Q: The target is a thioesterase from Bacillota, with this sequence: MDFTIKPNSQGEISEVVVLDNTAIKMGSGKSPVYATPALVALMENAAILACESQLPEGYNTVGIAINVKHLAATPIGLTVTAKATLVEQDRKKLSFKIEAFDDAGKVGEATHDRFIIESAPFLAKAEAKKDLKK

The starting nanobody is: QVQLQESGGGLVQSGGSLRLSCAASRNIDNFFIFGWYRQAPGNQRELVASIRRGGSPGYVDSVKGRFTISRDIAENTVYLQMNSLNPEDTAVYYCKGFYRGSSGAEEYWGKGTQVTVSS

Co-folded model of the target and the binder:
Amino acid sequence: MDFTIKPNSQGEISEVVVLDNTAIKMGSGKSPVYATPALVALMENAAILACESQLPEGYNTVGIAINVKHLAATPIGLTVTAKATLVEQDRKKLSFKIEAFDDAGKVGEATHDRFIIESAPFLAKAEAKKDLKK
Amino acid sequence: QVQLQESGGGLVQSGGSLRLSCAASRNIDNFFIFGWYRQAPGNQRELVASIRRGGSPGYVDSVKGRFTISRDIAENTVYLQMNSLNPEDTAVYYCKGFYRGSSGAEEYWGKGTQVTVSS
């Protein structure tokens, strides 16, 4: 089954920085600024939005790699926006370039790979690991 | 197809309150982020409040302490309570949801509701 995602497809998503998504609250640092793990999640959300609407029912994607640079801090009350662009597709593997911005400018960038999967068999294979219990 | 429908806009005097509603045609628990945006004449649409599924609401500084975003799962509705309104809050307000269902992820916008704050 071949799925072709439109070349250069884009996705964009924004959120407000709040205590719960800061480094101090998430445990990734001591500062009350937007956490790198939160940025990673937002970047993945942008990539999902760039591609998953083009998949047939029963299919989605899973992240398999992300290489992120978190270049600047964003305090509580500002907005962070992630913008993902599909730059390559190799069969079921989708490769993205992602940039992130706050109100003052660029705060991050990433490369990200996702794999197209069939939802039910993928979950069933993961659940089958429970049969390895004694 | 998911639909988002805003209501509750109108004309209000400075210092007044309005409550905007964003009714969803599907279970709001399948949205992983909701946002309220506003667009004043001549400006770009700006995010003013957001709430992630299972997370705390976030507000930009210009509305913090005056606006409250909330979810009512039983009513499939997201709200924006706006208190202490001033003329600078005059805009068309839009709700936006990022839906992830069995067929992938999509974003949906409401059609907007006008809020006008007179001095």

A: Every structure and outcome here is predicted, and none rests on a binding measurement.

Q: Numbering sequentially along each chain, what does F98Y in the binder's CDR3 do?

A: It ranks better and becomes the working design. Both rings lie against target I13 and L49. Tyrosine preserves that hydrophobic contact, but its hydroxyl gains no clear partner, so the contacts leave the improvement unexplained.

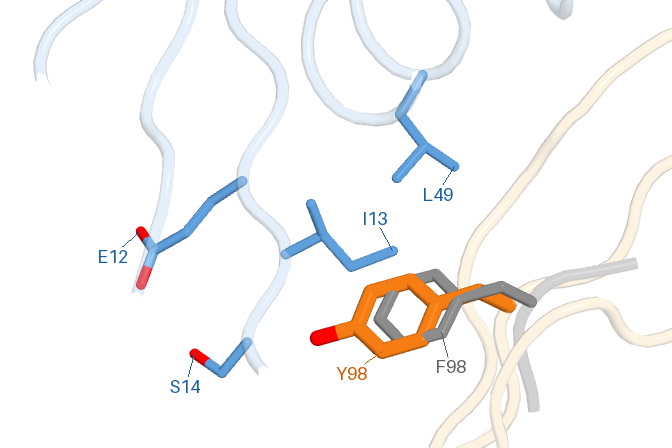
F98Y near target E12, I13, S14 and L49, with the old side chain gray, the new one orange and target residues blue. Here and below, any dashes link polar atoms that lie close in one sampled model; the text goes by what most predictions agree on, which may be fewer bonds.

Q: What about R53I in CDR2?

A: This edit is expected to hurt and is dropped. Neither arginine nor isoleucine holds a consistent contact with the target, so the interface offers no direct explanation.

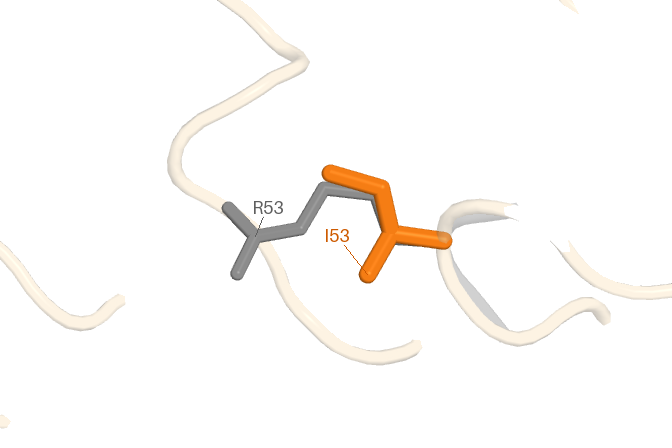
R53I, with no target residue near enough to be drawn.

Q: And S50M, also in CDR2?

A: Predicted affinity decreases sharply, so serine stays. Its hydroxyl hydrogen-bonds to the backbone of V16 in a target strand. Methionine rests against target E15 and V16 without that bond, while binder F32 loses target L49 and binder A105 loses target I48. The longer side chain probably shifts the fit.

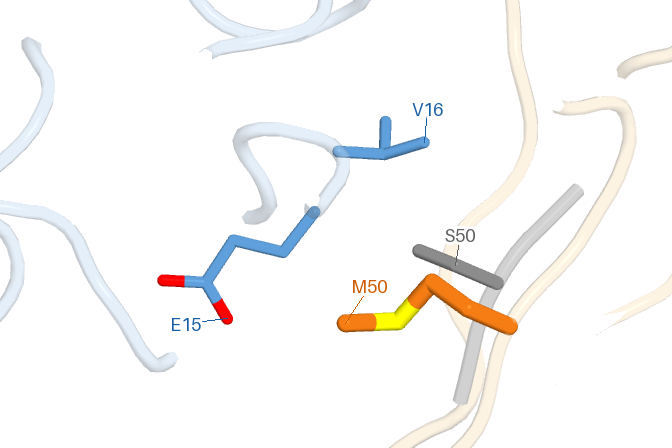
S50M beside target E15 and V16.

Q: How does G58V in CDR2 fare?

A: It ranks far worse and is discarded. Glycine only grazes target V16 and V18, and the valine variant cannot be placed reliably on the target. A branched side chain may be too bulky for the gap.

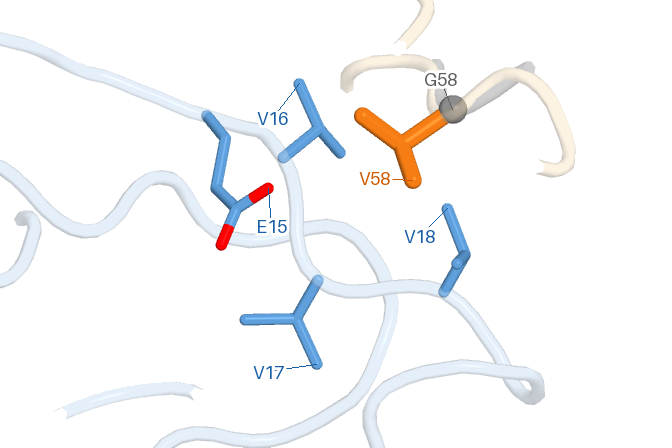
G58V laid onto the earlier design's pose, near target E15, V16, V17 and V18.

Q: What happens with F32Y in CDR1?

A: It is predicted to impair binding greatly, so phenylalanine remains. That ring contacts target I13, N45 and L49, whereas tyrosine keeps only N45. Binder Y98 gains contact with target N45, including a hydrogen bond to its backbone, but this apparently cannot offset adding a polar group beside hydrophobic residues.

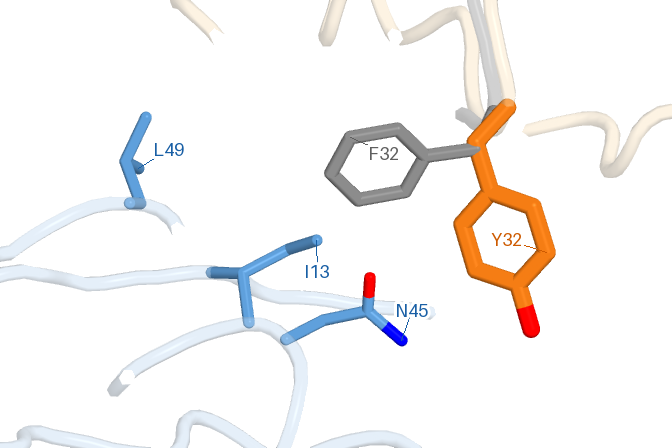
F32Y among target I13, N45 and L49.

Q: What does A105S do in CDR3?

A: This variant ranks far worse and is set aside. Alanine's methyl group sits against I48 and L49 on a target helix. With serine there is no dependable model of the complex; its hydroxyl may fit poorly against that nonpolar patch.

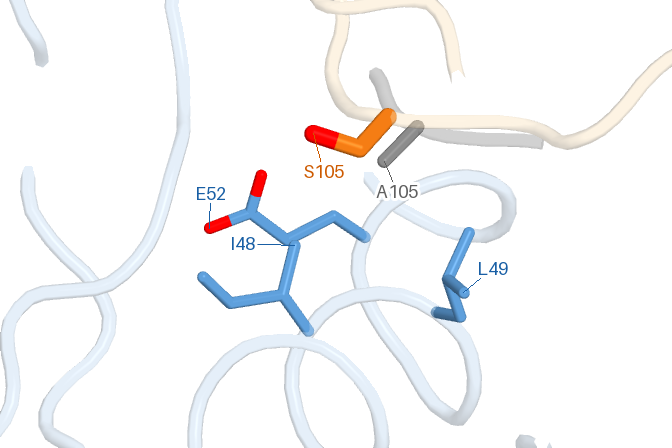
A105S near target I48, L49 and E52.

Q: And A105V at the same position?

A: Predicted affinity decreases steeply, and alanine stays. Valine still meets target I48 and L49, but binder F32 loses target L49, binder R100 loses target I48, and binder R52 loses its hydrogen bond to target N45. The extra bulk seems to push neighboring residues off the helix.

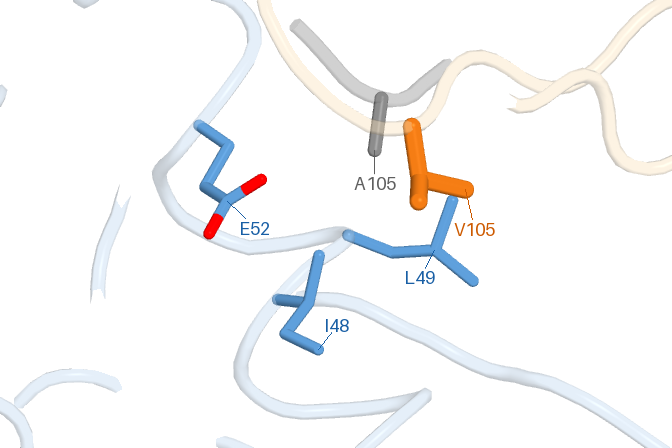
A105V beside target I48, L49 and E52.

Q: Back in CDR2, what about S50I?

A: It is expected to hurt badly and is not kept. Isoleucine cannot supply serine's hydrogen bond to the target V16 backbone, and the variant's placement is uncertain. Together with S50M, this suggests a need for a small polar side chain.

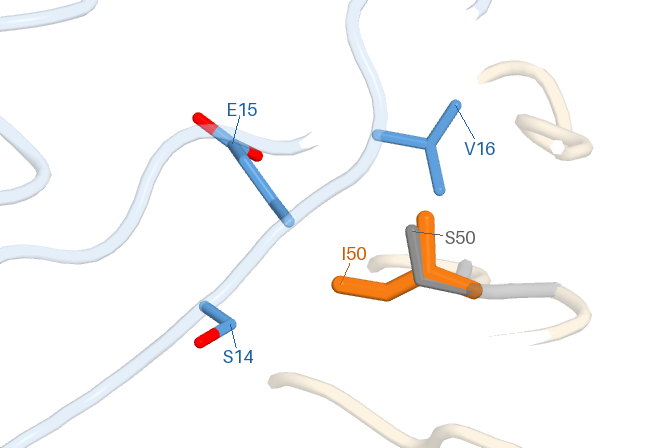
S50I laid onto the earlier design's pose, near target S14, E15 and V16.

Q: How does S56M in CDR2 compare?

A: It ranks worse, leaving the working design unchanged. Serine touches D20 in a target loop and hydrogen-bonds to it. Methionine keeps the contact but loses the bond, probably making it a poorer partner for a carboxylate.

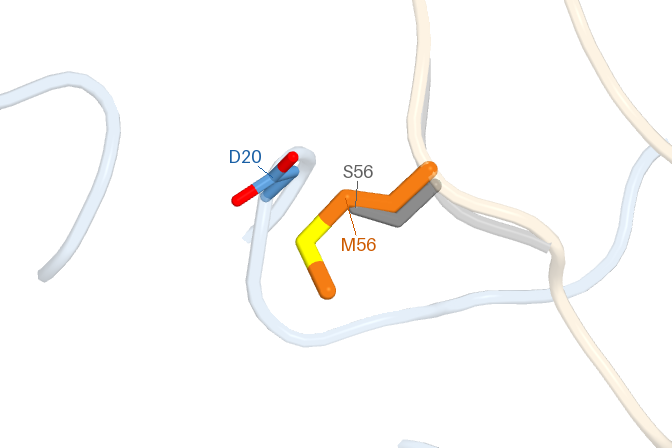
S56M next to target D20.

Q: What follows from Y98P in CDR3?

A: It is predicted to diminish binding severely, so tyrosine is retained. No reliable arrangement emerges for this variant. Proline removes the aromatic ring that covers target I13 and L49 and also constrains the backbone; either could be responsible.

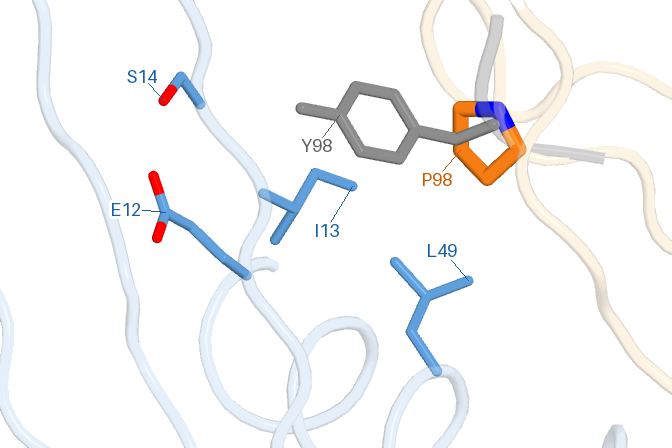
Y98P near target E12, I13, S14 and L49.

Q: And I33M in CDR1?

A: Predicted affinity increases, and the edit joins F98Y in the working design. Isoleucine contacts target I13, while methionine reaches E15 as well, plausibly because its longer, flexible chain can follow the strand. Elsewhere, the backbone of binder A105 gains a hydrogen bond to target E52, though binder F32 loses target L49.

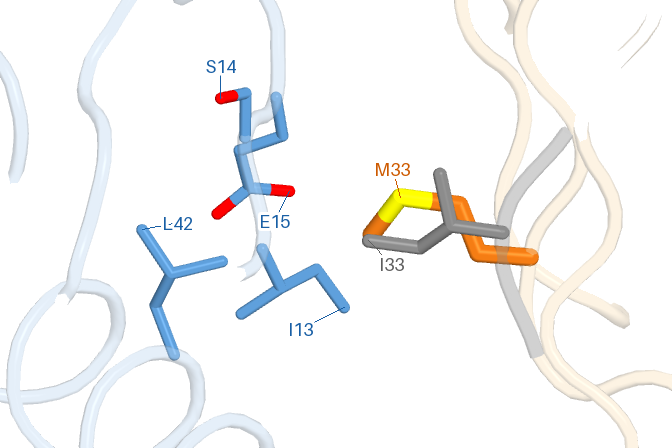
I33M among target I13, S14, E15 and L42.

Q: What does A105L in CDR3 do to this design?

A: It ranks far worse and is dropped. Alanine now touches target I48 and bonds through its backbone to target E52. Leucine touches target I48 and L49 but lacks that bond. Binder E106 also loses target S53, although the backbone of binder S56 gains a hydrogen bond to target D20. Crowding at the helix again seems likely.

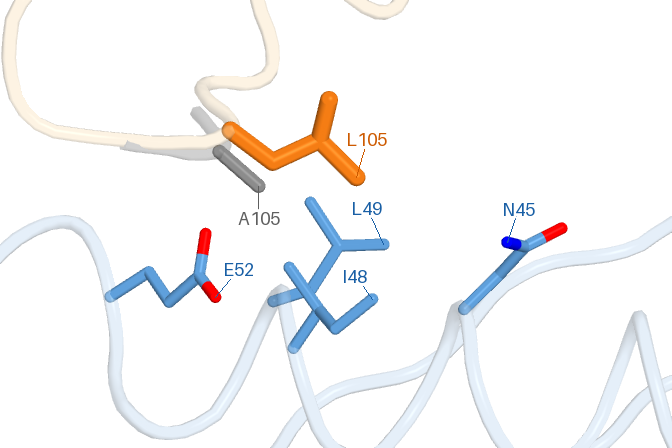
A105L beside target N45, I48, L49 and E52.

Q: What about F32R in CDR1?

A: The edit is expected to hurt greatly, so phenylalanine keeps its place against target I13 and N45. The arginine variant has no trustworthy position on the target. As with tyrosine, added polarity may be unwelcome here.

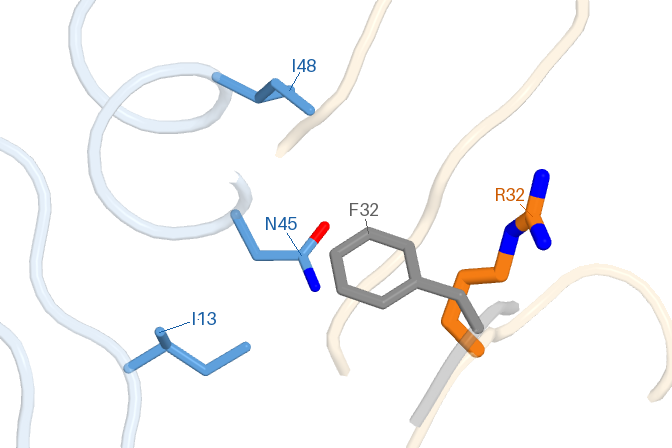
F32R near target I13, N45 and I48.

Q: How does A105K in CDR3 turn out?

A: It is predicted to impair binding heavily and is rejected. Lysine retains alanine's contact with target I48 but not the backbone hydrogen bond to target E52, and forms no salt bridge in its place. Binder R52 loses its bond to target N45, and binder E106 loses target S53. Every replacement tried here is larger than alanine, which points to limited room.

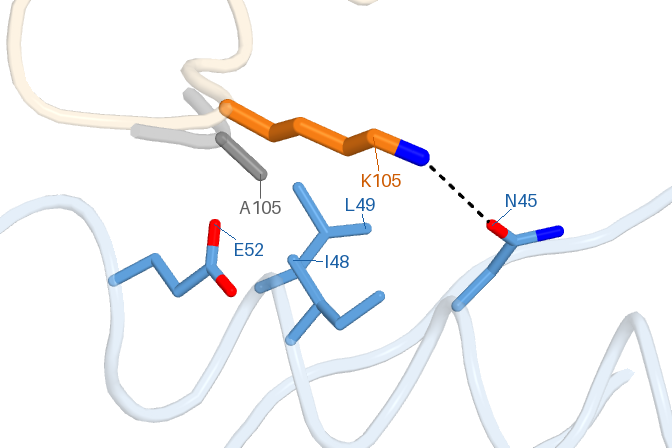
A105K near target N45, I48, L49 and E52.

Q: What happens when G58A and Y59I in CDR2 come together with E107Q in CDR3?

A: The combination is predicted to boost binding, and all three edits enter the working design. Alanine settles against target V16 and V18, which glycine only skims. Before and after, binder position 59 just brushes target V16 and G77, as position 107 does target E12 and L49.

In the binder's framework, V60 gains contact with target V16, and D61 forms a backbone-to-backbone hydrogen bond with target G77. Binder E106 loses target S53. A methyl group at position 58 may fill a gap too small for valine, but no variant separates these edits, so none can take the credit alone.

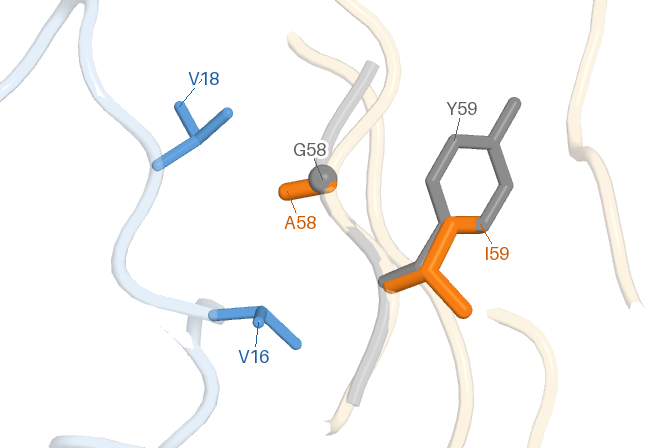
G58A and Y59I with target V16 and V18.

Q: And F32Y and M33Y in CDR1, combined with S56D in CDR2?

A: This variant ranks far worse, and none of its edits is kept. In the working design, F32 meets target I13 and N45, M33 meets target I13 and E15, and S56 hydrogen-bonds to target D20. The new contacts are too uncertain to describe. F32Y already ranks far worse alone in an earlier design, a ring at position 33 might crowd the strand, and aspartate might repel target D20, but their shares are unknown.

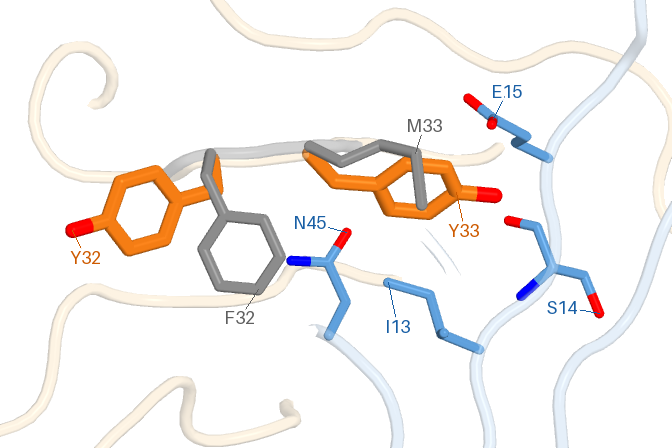
F32Y and M33Y laid onto the earlier design's pose, near target I13, S14, E15 and N45.

Q: Which design comes out best overall?

A: The one carrying I33M, G58A, Y59I, F98Y and E107Q ranks far better than the start, and its interface is predicted with confidence. Its sequence is: QVQLQESGGGLVQSGGSLRLSCAASRNIDNFFMFGWYRQAPGNQRELVASIRRGGSPAIVDSVKGRFTISRDIAENTVYLQMNSLNPEDTAVYYCKGYYRGSSGAEQYWGKGTQVTVSS

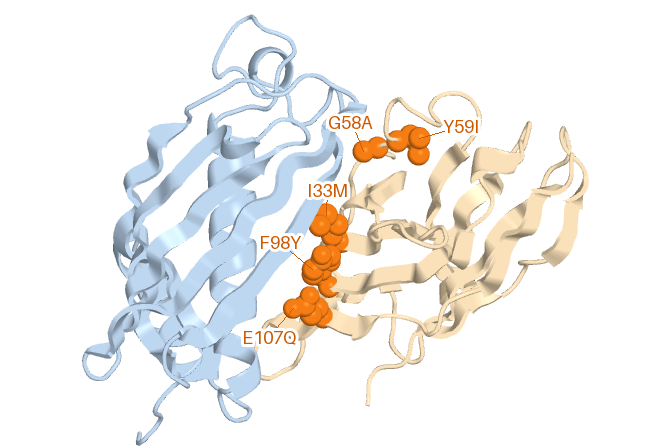
The whole final complex, with the target pale blue, the binder pale orange and side chains that differ from the start as orange spheres.

Q: What does this target want from a binder?

A: The predictions favor hydrophobic coverage around target I13, supplied by binder phenylalanine at 32, methionine at 33 and tyrosine at 98, which also reaches target L49. They favor alanine at binder 105 against target I48 and, with less isolated support, at binder 58 against target V16 and V18. Binder framework residues L47 and V60 add contact with target V16, while binder D61 pairs with the backbone of target G77.

The favored polar contacts come from binder serines at 50 and 56, bonding to the target V16 backbone and D20 respectively. Binder R52, never varied, adds a salt bridge to target E15 and a hydrogen bond to target N45.

In the binder, the predictions argue against enlarging 105, adding polarity at 32, or trading either serine for a bulky hydrophobic residue, and against isoleucine at 53, valine at 58 and proline at 98.